The target was a nucleotidyltransferase family protein from Chloroflexota.

Target sequence: MAYNDIRAAQIEWSAESILDFLRQNRDTLRNMGVKKIGLFGSYVRGEQHSNSDIDLLFSMENMTFVRWMDVWNFLEDHFGSPVDLVPEQDLRIELRPLVLPEVRYVEGL

Starting antibody Fv, numbered sequentially along each chain: VH: QVQLLESGAVLARPGTSVKISCKASGFLYNFGVIHWVKQRPGQGLEWIGGNAPIFGYTMYDPKFQGRVTITADTSTSTVFMELSSLRSEDTAVYYCARSASSLLRYWGQGTLVTVSS VL: DIQMTQSPSSLSASVGDRVTITCKASQDVGRRLSWYQQKPEKAPKSLIYYARNLEDGVPSRFSGSGSGTDYTLTISSLQPEDFATYYCLQGPGVPRTFGGGTKVEIK

The predicted pose of the binder on its target:
Amino acid sequence: MAYNDIRAAQIEWSAESILDFLRQNRDTLRNMGVKKIGLFGSYVRGEQHSNSDIDLLFSMENMTFVRWMDVWNFLEDHFGSPVDLVPEQDLRIELRPLVLPEVRYVEGL
Amino acid sequence: QVQLLESGAVLARPGTSVKISCKASGFLYNFGVIHWVKQRPGQGLEWIGGNAPIFGYTMYDPKFQGRVTITADTSTSTVFMELSSLRSEDTAVYYCARSASSLLRYWGQGTLVTVSS
Amino acid sequence: DIQMTQSPSSLSASVGDRVTITCKASQDVGRRLSWYQQKPEKAPKSLIYYARNLEDGVPSRFSGSGSGTDYTLTISSLQPEDFATYYCLQGPGVPRTFGGGTKVEIK
Repeated sequence: MAYNDIRAAQIEWSAESILDFLRQNRDTLRNMGVKKIGLFGSYVRGEQHSNSDIDLLFSMENMTFVRWMDVWNFLEDHFGSPVDLVPEQDLRIELRPLVLPEVRYVEGL
Repeated sequence: QVQLLESGAVLARPGTSVKISCKASGFLYNFGVIHWVKQRPGQGLEWIGGNAPIFGYTMYDPKFQGRVTITADTSTSTVFMELSSLRSEDTAVYYCARSASSLLRYWGQGTLVTVSS
Repeated sequence: DIQMTQSPSSLSASVGDRVTITCKASQDVGRRLSWYQQKPEKAPKSLIYYARNLEDGVPSRFSGSGSGTDYTLTISSLQPEDFATYYCLQGPGVPRTFGGGTKVEIK
């Protein structure tokens, strides 16, 4: 019981390790309908602290609430850390000029 | 700073409706999922429903289906809950909360609704 | 619906005591179980997510454990500010369901 839960809770994430993890899961994300996914926010700027959420901007084919939650649950289960999974259309318009230039997308989706 | 601010206390008569608001500020995106939670005096927490305004998608506990309407105004970053056909058992504090996936991380201060004749 | 059975419904304890609260789910919730603390006339405050992870600013005397259907919140050495009601909440089900709550009272 306790052994199997420890791995995710002990990972110290960085921009590179987050992106590598997403790359390793490209096939799964693609099969779930994800078209684009990228990292933004404190992690991409190197300003994160231990409790920073992992901020991901994404889009998917035929987006629905259920499909959004499925991807979100998948990502949180694998990261073992809080994730903010933001659909591109949900990104506040006043934040787009600040966020979009810094987003680091995963290639090959 | 992330904050959810709810509208003020309401006194209402049975059979009428009440509409309460939850204004979000300090979030990276407009709403995510906003949940509503009921707590009757001296009782536990009860989930009412949740809303993802971007999709126009709403989930309700079947116990509230038909009497509760959750809507949003993206221009003011505000989510609303309207409860109709009020009864005495609807006297409760109503919280809004924003989830980070499954966790209700951010909570409003609560809105007391009192239903009395 | 996923039923959450929380126990005990109340307990009396002294400062310094070890307190254990359990939640049992009617189905596997996959560690998507969170714990909340609520003091009188206040909004709930999140304590623990994914069954075991402390929220920022939560004292280390709080810990969570469990998997599958059985989950536990432990306070290793109760402090005066810990007298409150505690709730669990399951994440995967719709409707979402809270445990019935555990009121921790001063002995």

Nothing was tested experimentally: all structures and effects on binding were computed.

## Candidate 1

VH S101T and S102R altered CDR-H3. VH Ser101 had contacted target Trp72 and hydrogen-bonded to Asn73 and Glu76; VH Ser102 had no steady partner. After these mutations, predicted affinity was lower than for the parent (the best design so far, here the starting Fv), so neither was carried forward. The binder shifted, placing VH Thr101 against target Asp53 and Pro82–Asp84 while VH Arg102 took over Asn73 and Glu76. VH Val33 lost target Phe65, suggesting that the rearrangement cost hydrophobic packing.

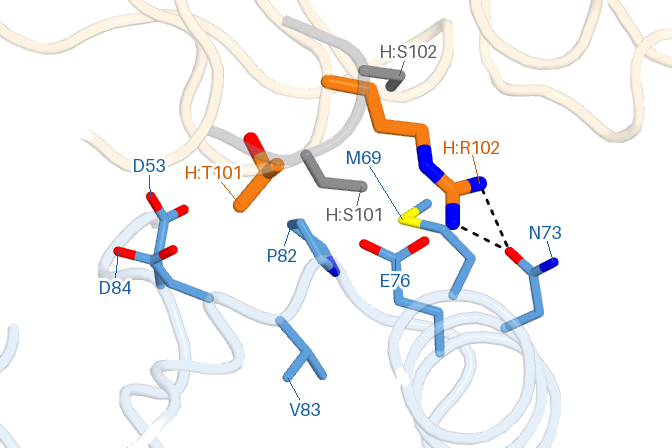
VH S101T and S102R near target Asp53, Asn73, Glu76 and Asp84, with the old binder overlaid on the new pose (old side chains gray, new orange, target blue). Only one of the repeated predictions is pictured each time, with dashes for its possible hydrogen bonds; the description keeps to bonds found in a majority of the models.

## Candidate 2

VH S101M replaced the same hydrogen-bonding serine, and VL R31N changed a CDR-L1 residue without steady contacts. Against the target, the pair made for a worse predicted binder. VH Met101 lay against target Met69 and Trp72, VL Asn31 remained unengaged, and VH Val33 again lost target Phe65. Methionine's added bulk probably did not repay the loss of serine's hydrogen bonds.

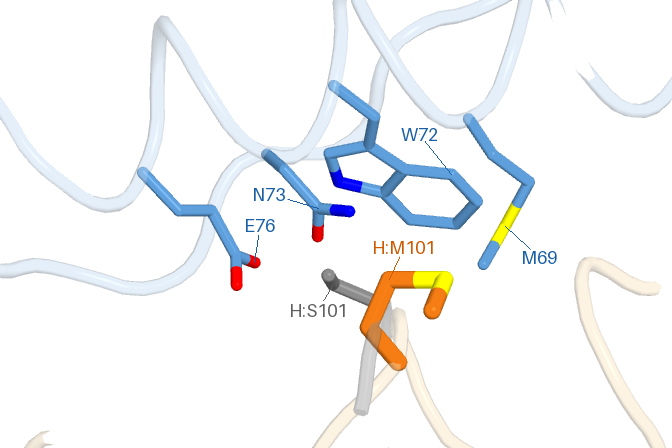
VH S101M with target Met69, Trp72, Asn73 and Glu76.

## Candidate 3

VH A52D changed a CDR-H2 alanine resting on target Phe65, and VL R52M changed a CDR-L2 arginine that grazed target Asp5 and Ile6. Relative to the parent, the variant greatly reduced predicted binding. It could not be placed reliably on the target. Burying a carboxylate against a phenyl ring is a plausible cause, although the mutations were not separated.

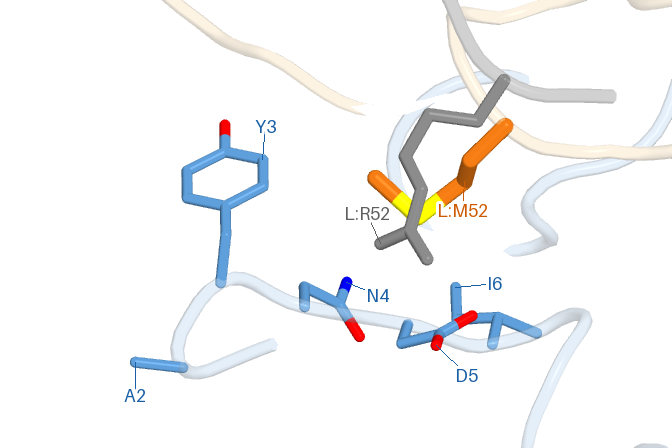
VL R52M with target Ala2 through Ile6.

## Candidate 4

VH I54L altered a CDR-H2 contact with target Gln89 and Asp90, while VH R105T replaced a CDR-H3 arginine at the fringe of target Asp53 and Pro82. For this variant, the computed affinity declined. VH Leu54 kept its partners and added target Pro87, whereas VH Thr105 made no lasting contact. The cost may have come from leucine's different shape or from removing a positive charge near an acidic surface.

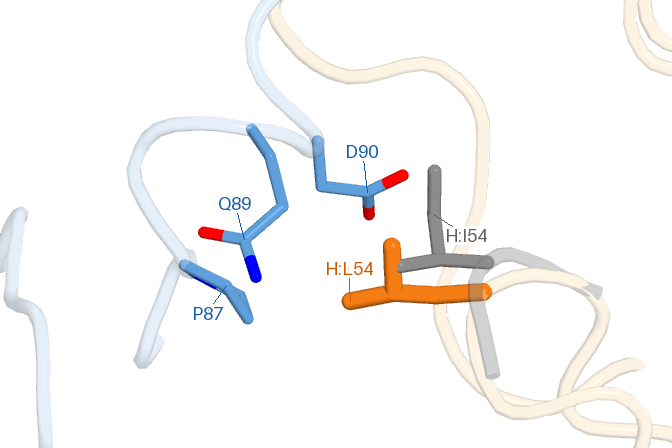
VH I54L with target Pro87, Gln89 and Asp90.

## Candidate 5

VH G32R replaced a CDR-H1 glycine lying just within reach of target Trp68 and Asp90, and VH S102G removed an unengaged side chain. After these mutations, the predicted affinity was far lower. No dependable binding arrangement emerged. Arginine probably could not fit where glycine had approached the target, though a more flexible CDR-H3 may have contributed.

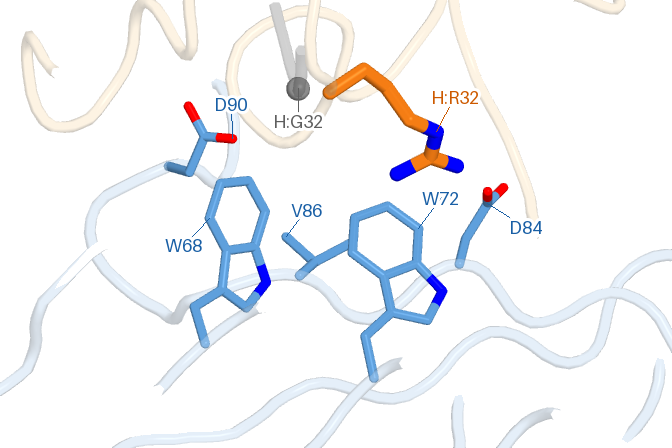
VH G32R overlaid on the earlier design's pose, with target Trp68, Trp72, Asp84, Val86 and Asp90.

## Candidate 6

VH R98N replaced a CDR-H3 arginine that brushed target Asp84, and VH S102V replaced the unengaged serine. Together they made for a worse binder in the prediction. Neither new residue held a target contact. The contacts explained little, but the arginine may have supplied longer-range attraction to the target's aspartates.

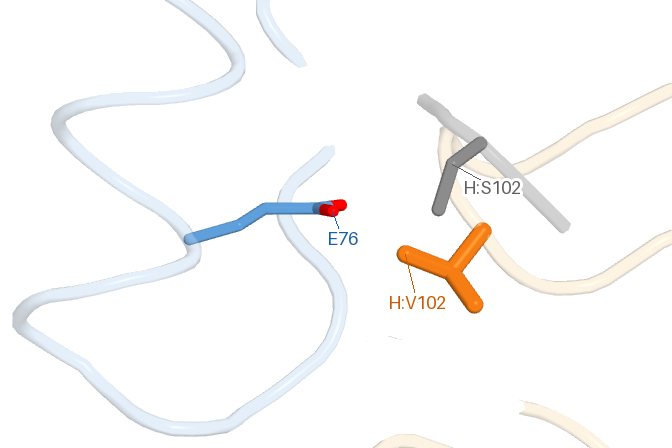
VH S102V with target Glu76.

## Candidate 7

VH V33T changed a CDR-H1 valine seated against target Phe65 and Trp68, and VL Y49W enlarged a framework tyrosine touching target Pro82. Their predicted effect was to reduce binding relative to the parent. VL Trp49 spread across target Glu76 and Gly80–Pro82, but VH Thr33 retained only Phe65. A hydroxyl in this aromatic patch may have outweighed the tryptophan's wider coverage.

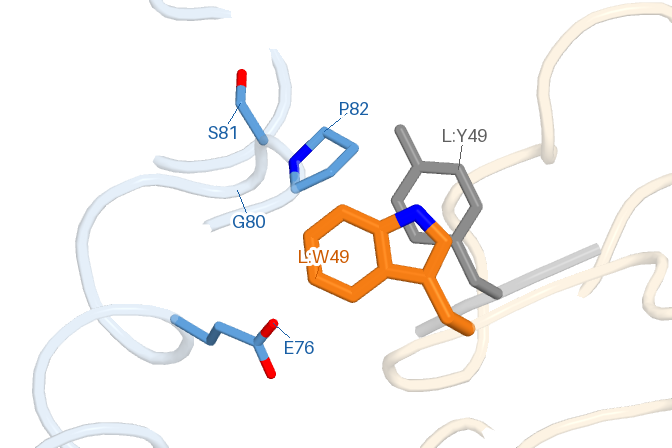
VL Y49W with target Glu76, Gly80, Ser81 and Pro82.

## Candidate 8

VH F31W and VL R52N changed residues that only skimmed the target, at Asp90 and at Asp5 and Ile6, respectively. For this variant, the predicted affinity held roughly steady, and the parent was retained. VH Trp31 stayed marginal and VL Asn52 had no steady partner. VH Asn30 and the VH Gly32 backbone gained hydrogen bonds to target Asp90, while VH Tyr29 lost target Val86. These changes may have offset one another.

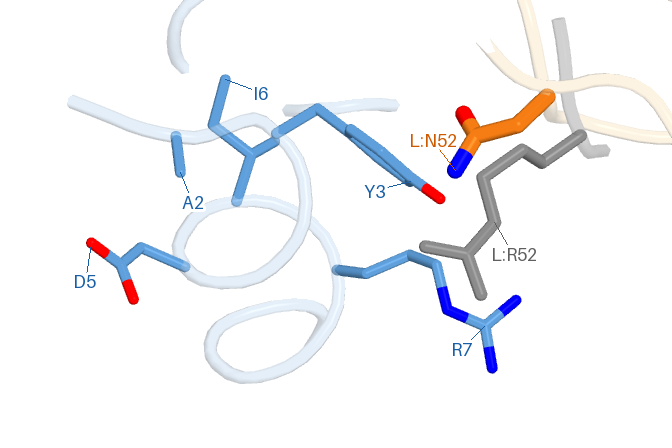
VL R52N with target Ala2, Tyr3, Asp5, Ile6 and Arg7.

## Candidate 9

VH F55N removed a CDR-H2 ring nestled against target Met63, Phe65 and Trp68, and VH S102G again removed the unengaged serine side chain. After these mutations, the modelled affinity was lower. VH Asn55 scarcely reached target Met63 and Trp68, and VH Gly102 made no steady contact. A small polar amide was probably a poor cover for this hydrophobic patch.

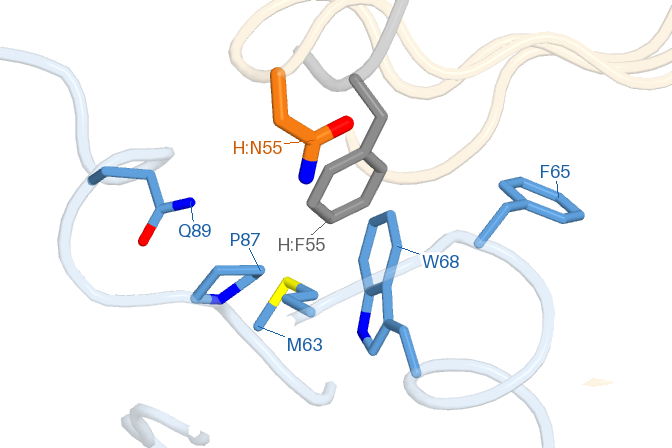
VH F55N with target Met63, Phe65, Trp68, Pro87 and Gln89.

## Candidate 10

VH R105N and VL R52E replaced peripheral arginines, the first near target Asp53 and Pro82, the second near target Asp5 and Ile6. Against the target, they made for a worse predicted binder. Neither replacement engaged it steadily. Both made the binder more negative near aspartates, which could explain a decline with so little direct contact lost.

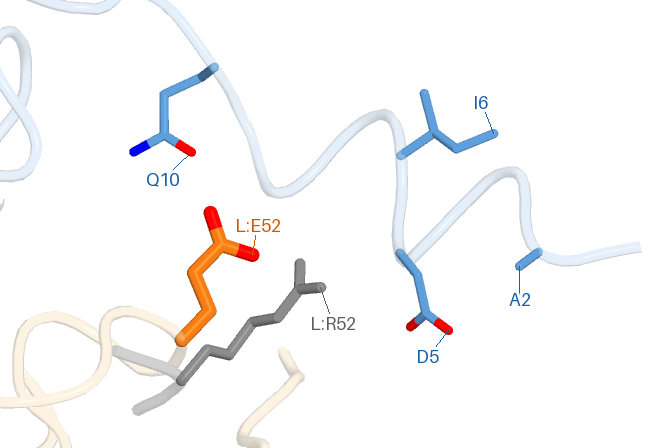
VL R52E with target Ala2, Asp5, Ile6 and Gln10.

## Candidate 11

VH N30R changed a CDR-H1 asparagine in light contact with target Asp90 and Arg92, and VL R31F replaced an unengaged arginine. Relative to the parent, the variant reduced predicted binding. Yet VH Arg30 formed a salt bridge with target Asp90, and VL Phe31 reached target Asn4. These added contacts did not account for the result.

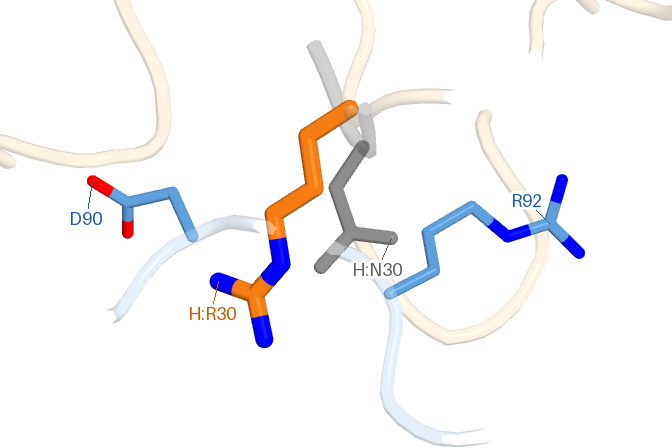
VH N30R with target Asp90 and Arg92.

## Candidate 12

VH N30G removed that same asparagine side chain, and VH A100K lengthened a CDR-H3 alanine that grazed target Trp72 and Glu76. For this variant, the predicted affinity improved, and it became the parent. VH Lys100 lay against target Asp53 and Asp84 and formed salt bridges with both. VH Gly30 remained marginal, but VH Phe27 gained target Leu95 and the VH Gly32 backbone hydrogen-bonded to target Asp90. Charge complementarity was the likeliest benefit, although glycine may also have helped CDR-H1 settle.

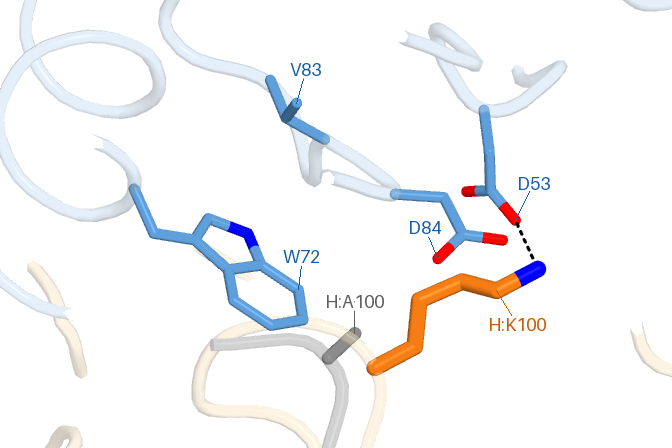
VH A100K with target Asp53, Trp72, Val83 and Asp84.

## Candidate 13

VH Y29F removed the hydroxyl from a CDR-H1 tyrosine that, in the new parent, lay among target Phe40, Asp55, Val86, Leu91 and Val99, its backbone bonded to that of Arg92. VH I54L again changed the contact with target Gln89 and Asp90. After these mutations, the predicted affinity was far lower. VH Phe29 lost all steady contact, and the neighboring backbone lost its hydrogen bonds to target Asp90, while VH Leu54 touched target Pro87 and Asp90. The hydroxyl may have anchored the ring near target Asp55, and the loop with it.

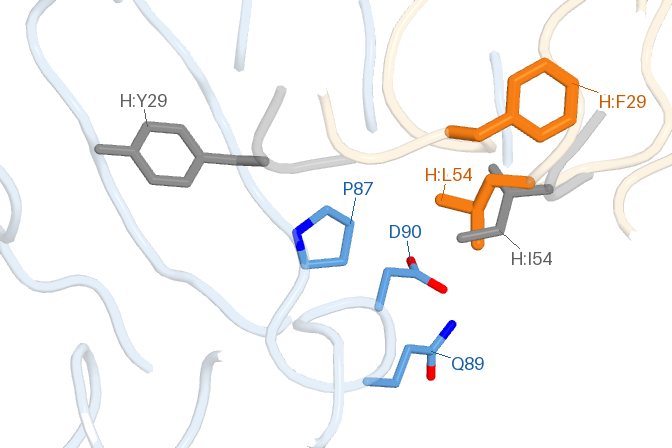
VH Y29F and I54L with target Pro87, Gln89 and Asp90, the old binder overlaid on the new pose.

## Candidate 14

VH I54L, at target Gln89 and Asp90, was paired with VH K100A, which reverted the lysine bridging target Asp53 and Asp84. The combination made for a worse predicted binder. VH Leu54 added target Pro87, VH Ala100 made only glancing contacts, and VH Val33 lost target Trp68. VH Arg98 formed a salt bridge with target Asp84, apparently without making up for the lysine. The milder decline than in candidate 13, which shared VH I54L, also implicated VH Y29F in that larger loss.

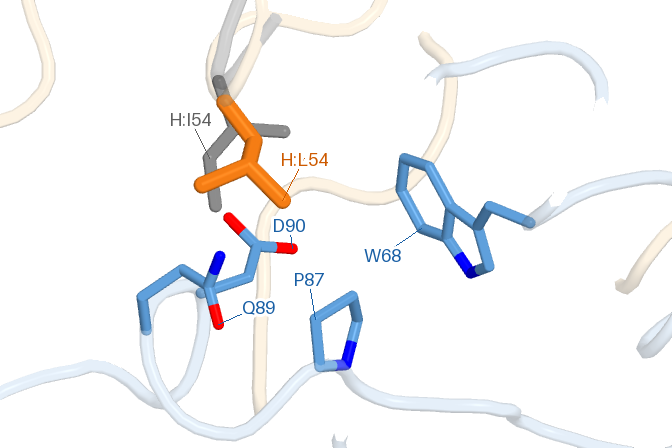
VH I54L with target Trp68, Pro87, Gln89 and Asp90.

## Candidate 15

VH V33I enlarged the valine against target Phe65 and Trp68, and VH S102R replaced a serine that now brushed target Glu76. Their predicted effect was to improve binding, and both entered the parent. VH Ile33 kept its aromatic partners, perhaps fitting more snugly. VH Arg102 lay along target Trp72, hydrogen-bonded to Asn73 and formed a salt bridge with Glu76. VH Ser101 exchanged target Glu76 for Asp53 and Asp84, and VH Lys100 also reached Asp55. The contrast with candidate 1 suggested that the arginine's value depended on its neighbors, here including serine at VH 101 and lysine at VH 100.

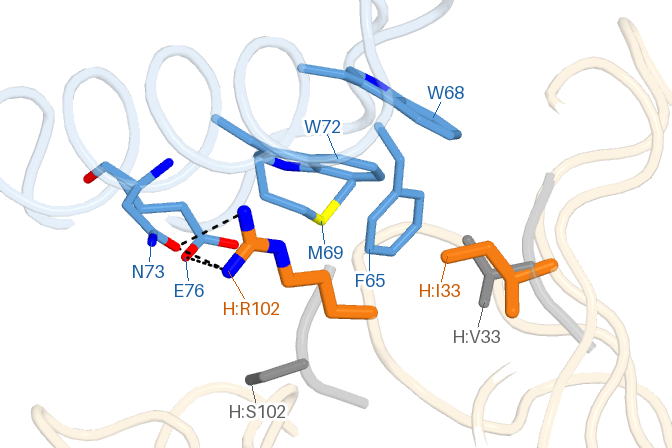
VH S102R and V33I with target Phe65, Trp68, Met69, Trp72, Asn73 and Glu76.

## Candidate 16

VH R102L replaced the arginine engaging target Trp72, Asn73 and Glu76, while VL Y50W enlarged a CDR-L2 tyrosine against target Glu76 and Pro82. For this variant, the computed affinity declined. VH Leu102 kept only target Trp72, and VL Trp50 left target Pro82 to lie against Glu76, Asp77 and Gly80. Loss of the arginine's polar bonds probably contributed, though the bulkier ring may also have fitted poorly.

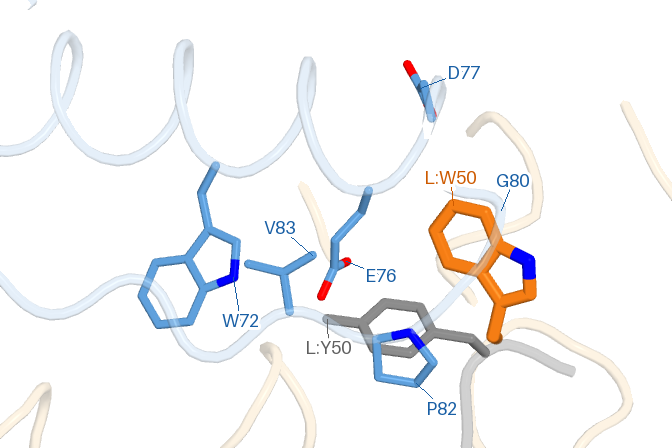
VL Y50W with target Trp72, Glu76, Asp77, Gly80, Pro82 and Val83.

## Candidate 17

VH Y57L changed a CDR-H2 tyrosine touching target Phe65, and VL Y50F removed the hydroxyl from the ring against target Glu76 and Pro82. After these mutations, the predicted affinity was higher, and the variant became the parent. VH Leu57 covered target Met63–Phe65, while VL Phe50 added target Gly80 and Ser81. Both nonpolar replacements appeared to sit closer to the surface, offsetting a lost salt bridge between VH Arg105 and target Asp53. Their separate contributions were unresolved.

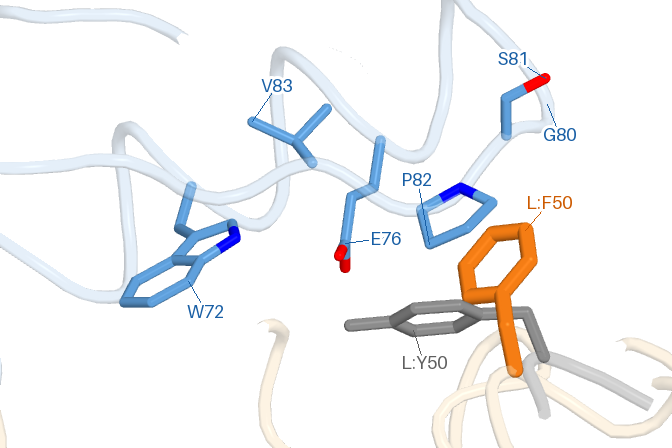
VL Y50F with target Trp72, Glu76 and Gly80 through Val83.

## Candidate 18

VH I33L reshaped the side chain against target Phe65 and Trp68, and VL F50P removed the ring covering target Glu76 and Gly80–Pro82. Against the target, the pair made for a far worse predicted binder. VH Leu33 kept only target Phe65, and VL Pro50 had no steady partner. The binder shifted, breaking the bonds from VH Lys100 to target Asp84 and from VH Ser101 to target Asp53. Proline probably both vacated the surface and constrained CDR-L2, with leucine's altered branching a possible further cost.

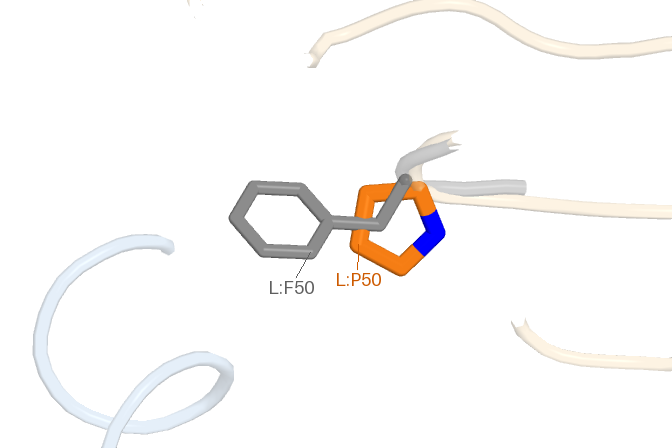
VL F50P with the old binder overlaid on the new pose, no target residue being close enough to draw.

## Final design and target preferences

Candidate 17 was the best design, carrying VH N30G, V33I, Y57L, A100K and S102R and VL Y50F. It was predicted to bind far better than the starting Fv, with a confidently modelled interface.

Final sequence: VH: QVQLLESGAVLARPGTSVKISCKASGFLYGFGIIHWVKQRPGQGLEWIGGNAPIFGLTMYDPKFQGRVTITADTSTSTVFMELSSLRSEDTAVYYCARSKSRLLRYWGQGTLVTVSS VL: DIQMTQSPSSLSASVGDRVTITCKASQDVGRRLSWYQQKPEKAPKSLIYFARNLEDGVPSRFSGSGSGTDYTLTISSLQPEDFATYYCLQGPGVPRTFGGGTKVEIK

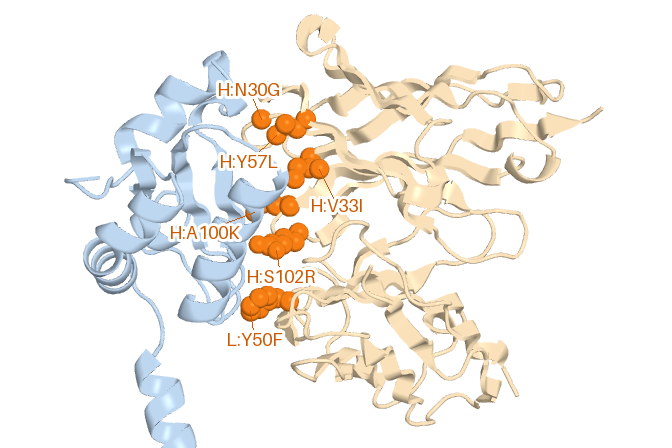
The final complex, with the target pale blue, the binder pale orange and side chains differing from the start as orange spheres.

The predictions favored hydrophobic cover for target Met63, Phe65 and Trp68, supplied by VH Ile33, Ala52, Phe55, Leu57 and Met59. They favored tyrosine at VH 29, among target Phe40, Val86, Leu91 and Val99, with glycine at VH 32 bonding through its backbone to target Asp90 and isoleucine at VH 54 beside it. The acidic surface suited positive charge: VH Lys100 at target Asp53 and Asp84, VH Arg102 at Glu76, and VL Arg32 at Glu76 and Asp77, with a small hydrogen-bonding serine at VH 101. VL Tyr49 and Phe50 provided aromatic cover around target Pro82.

Since mutations came in pairs, individual attributions remained inferences. The predictions nevertheless argued against polar or charged residues at VH 33, 52 and 55, bulk at VH 32, loss of the VH Tyr29 hydroxyl, proline at VL 50, and removal of positive charge facing the acidic surface.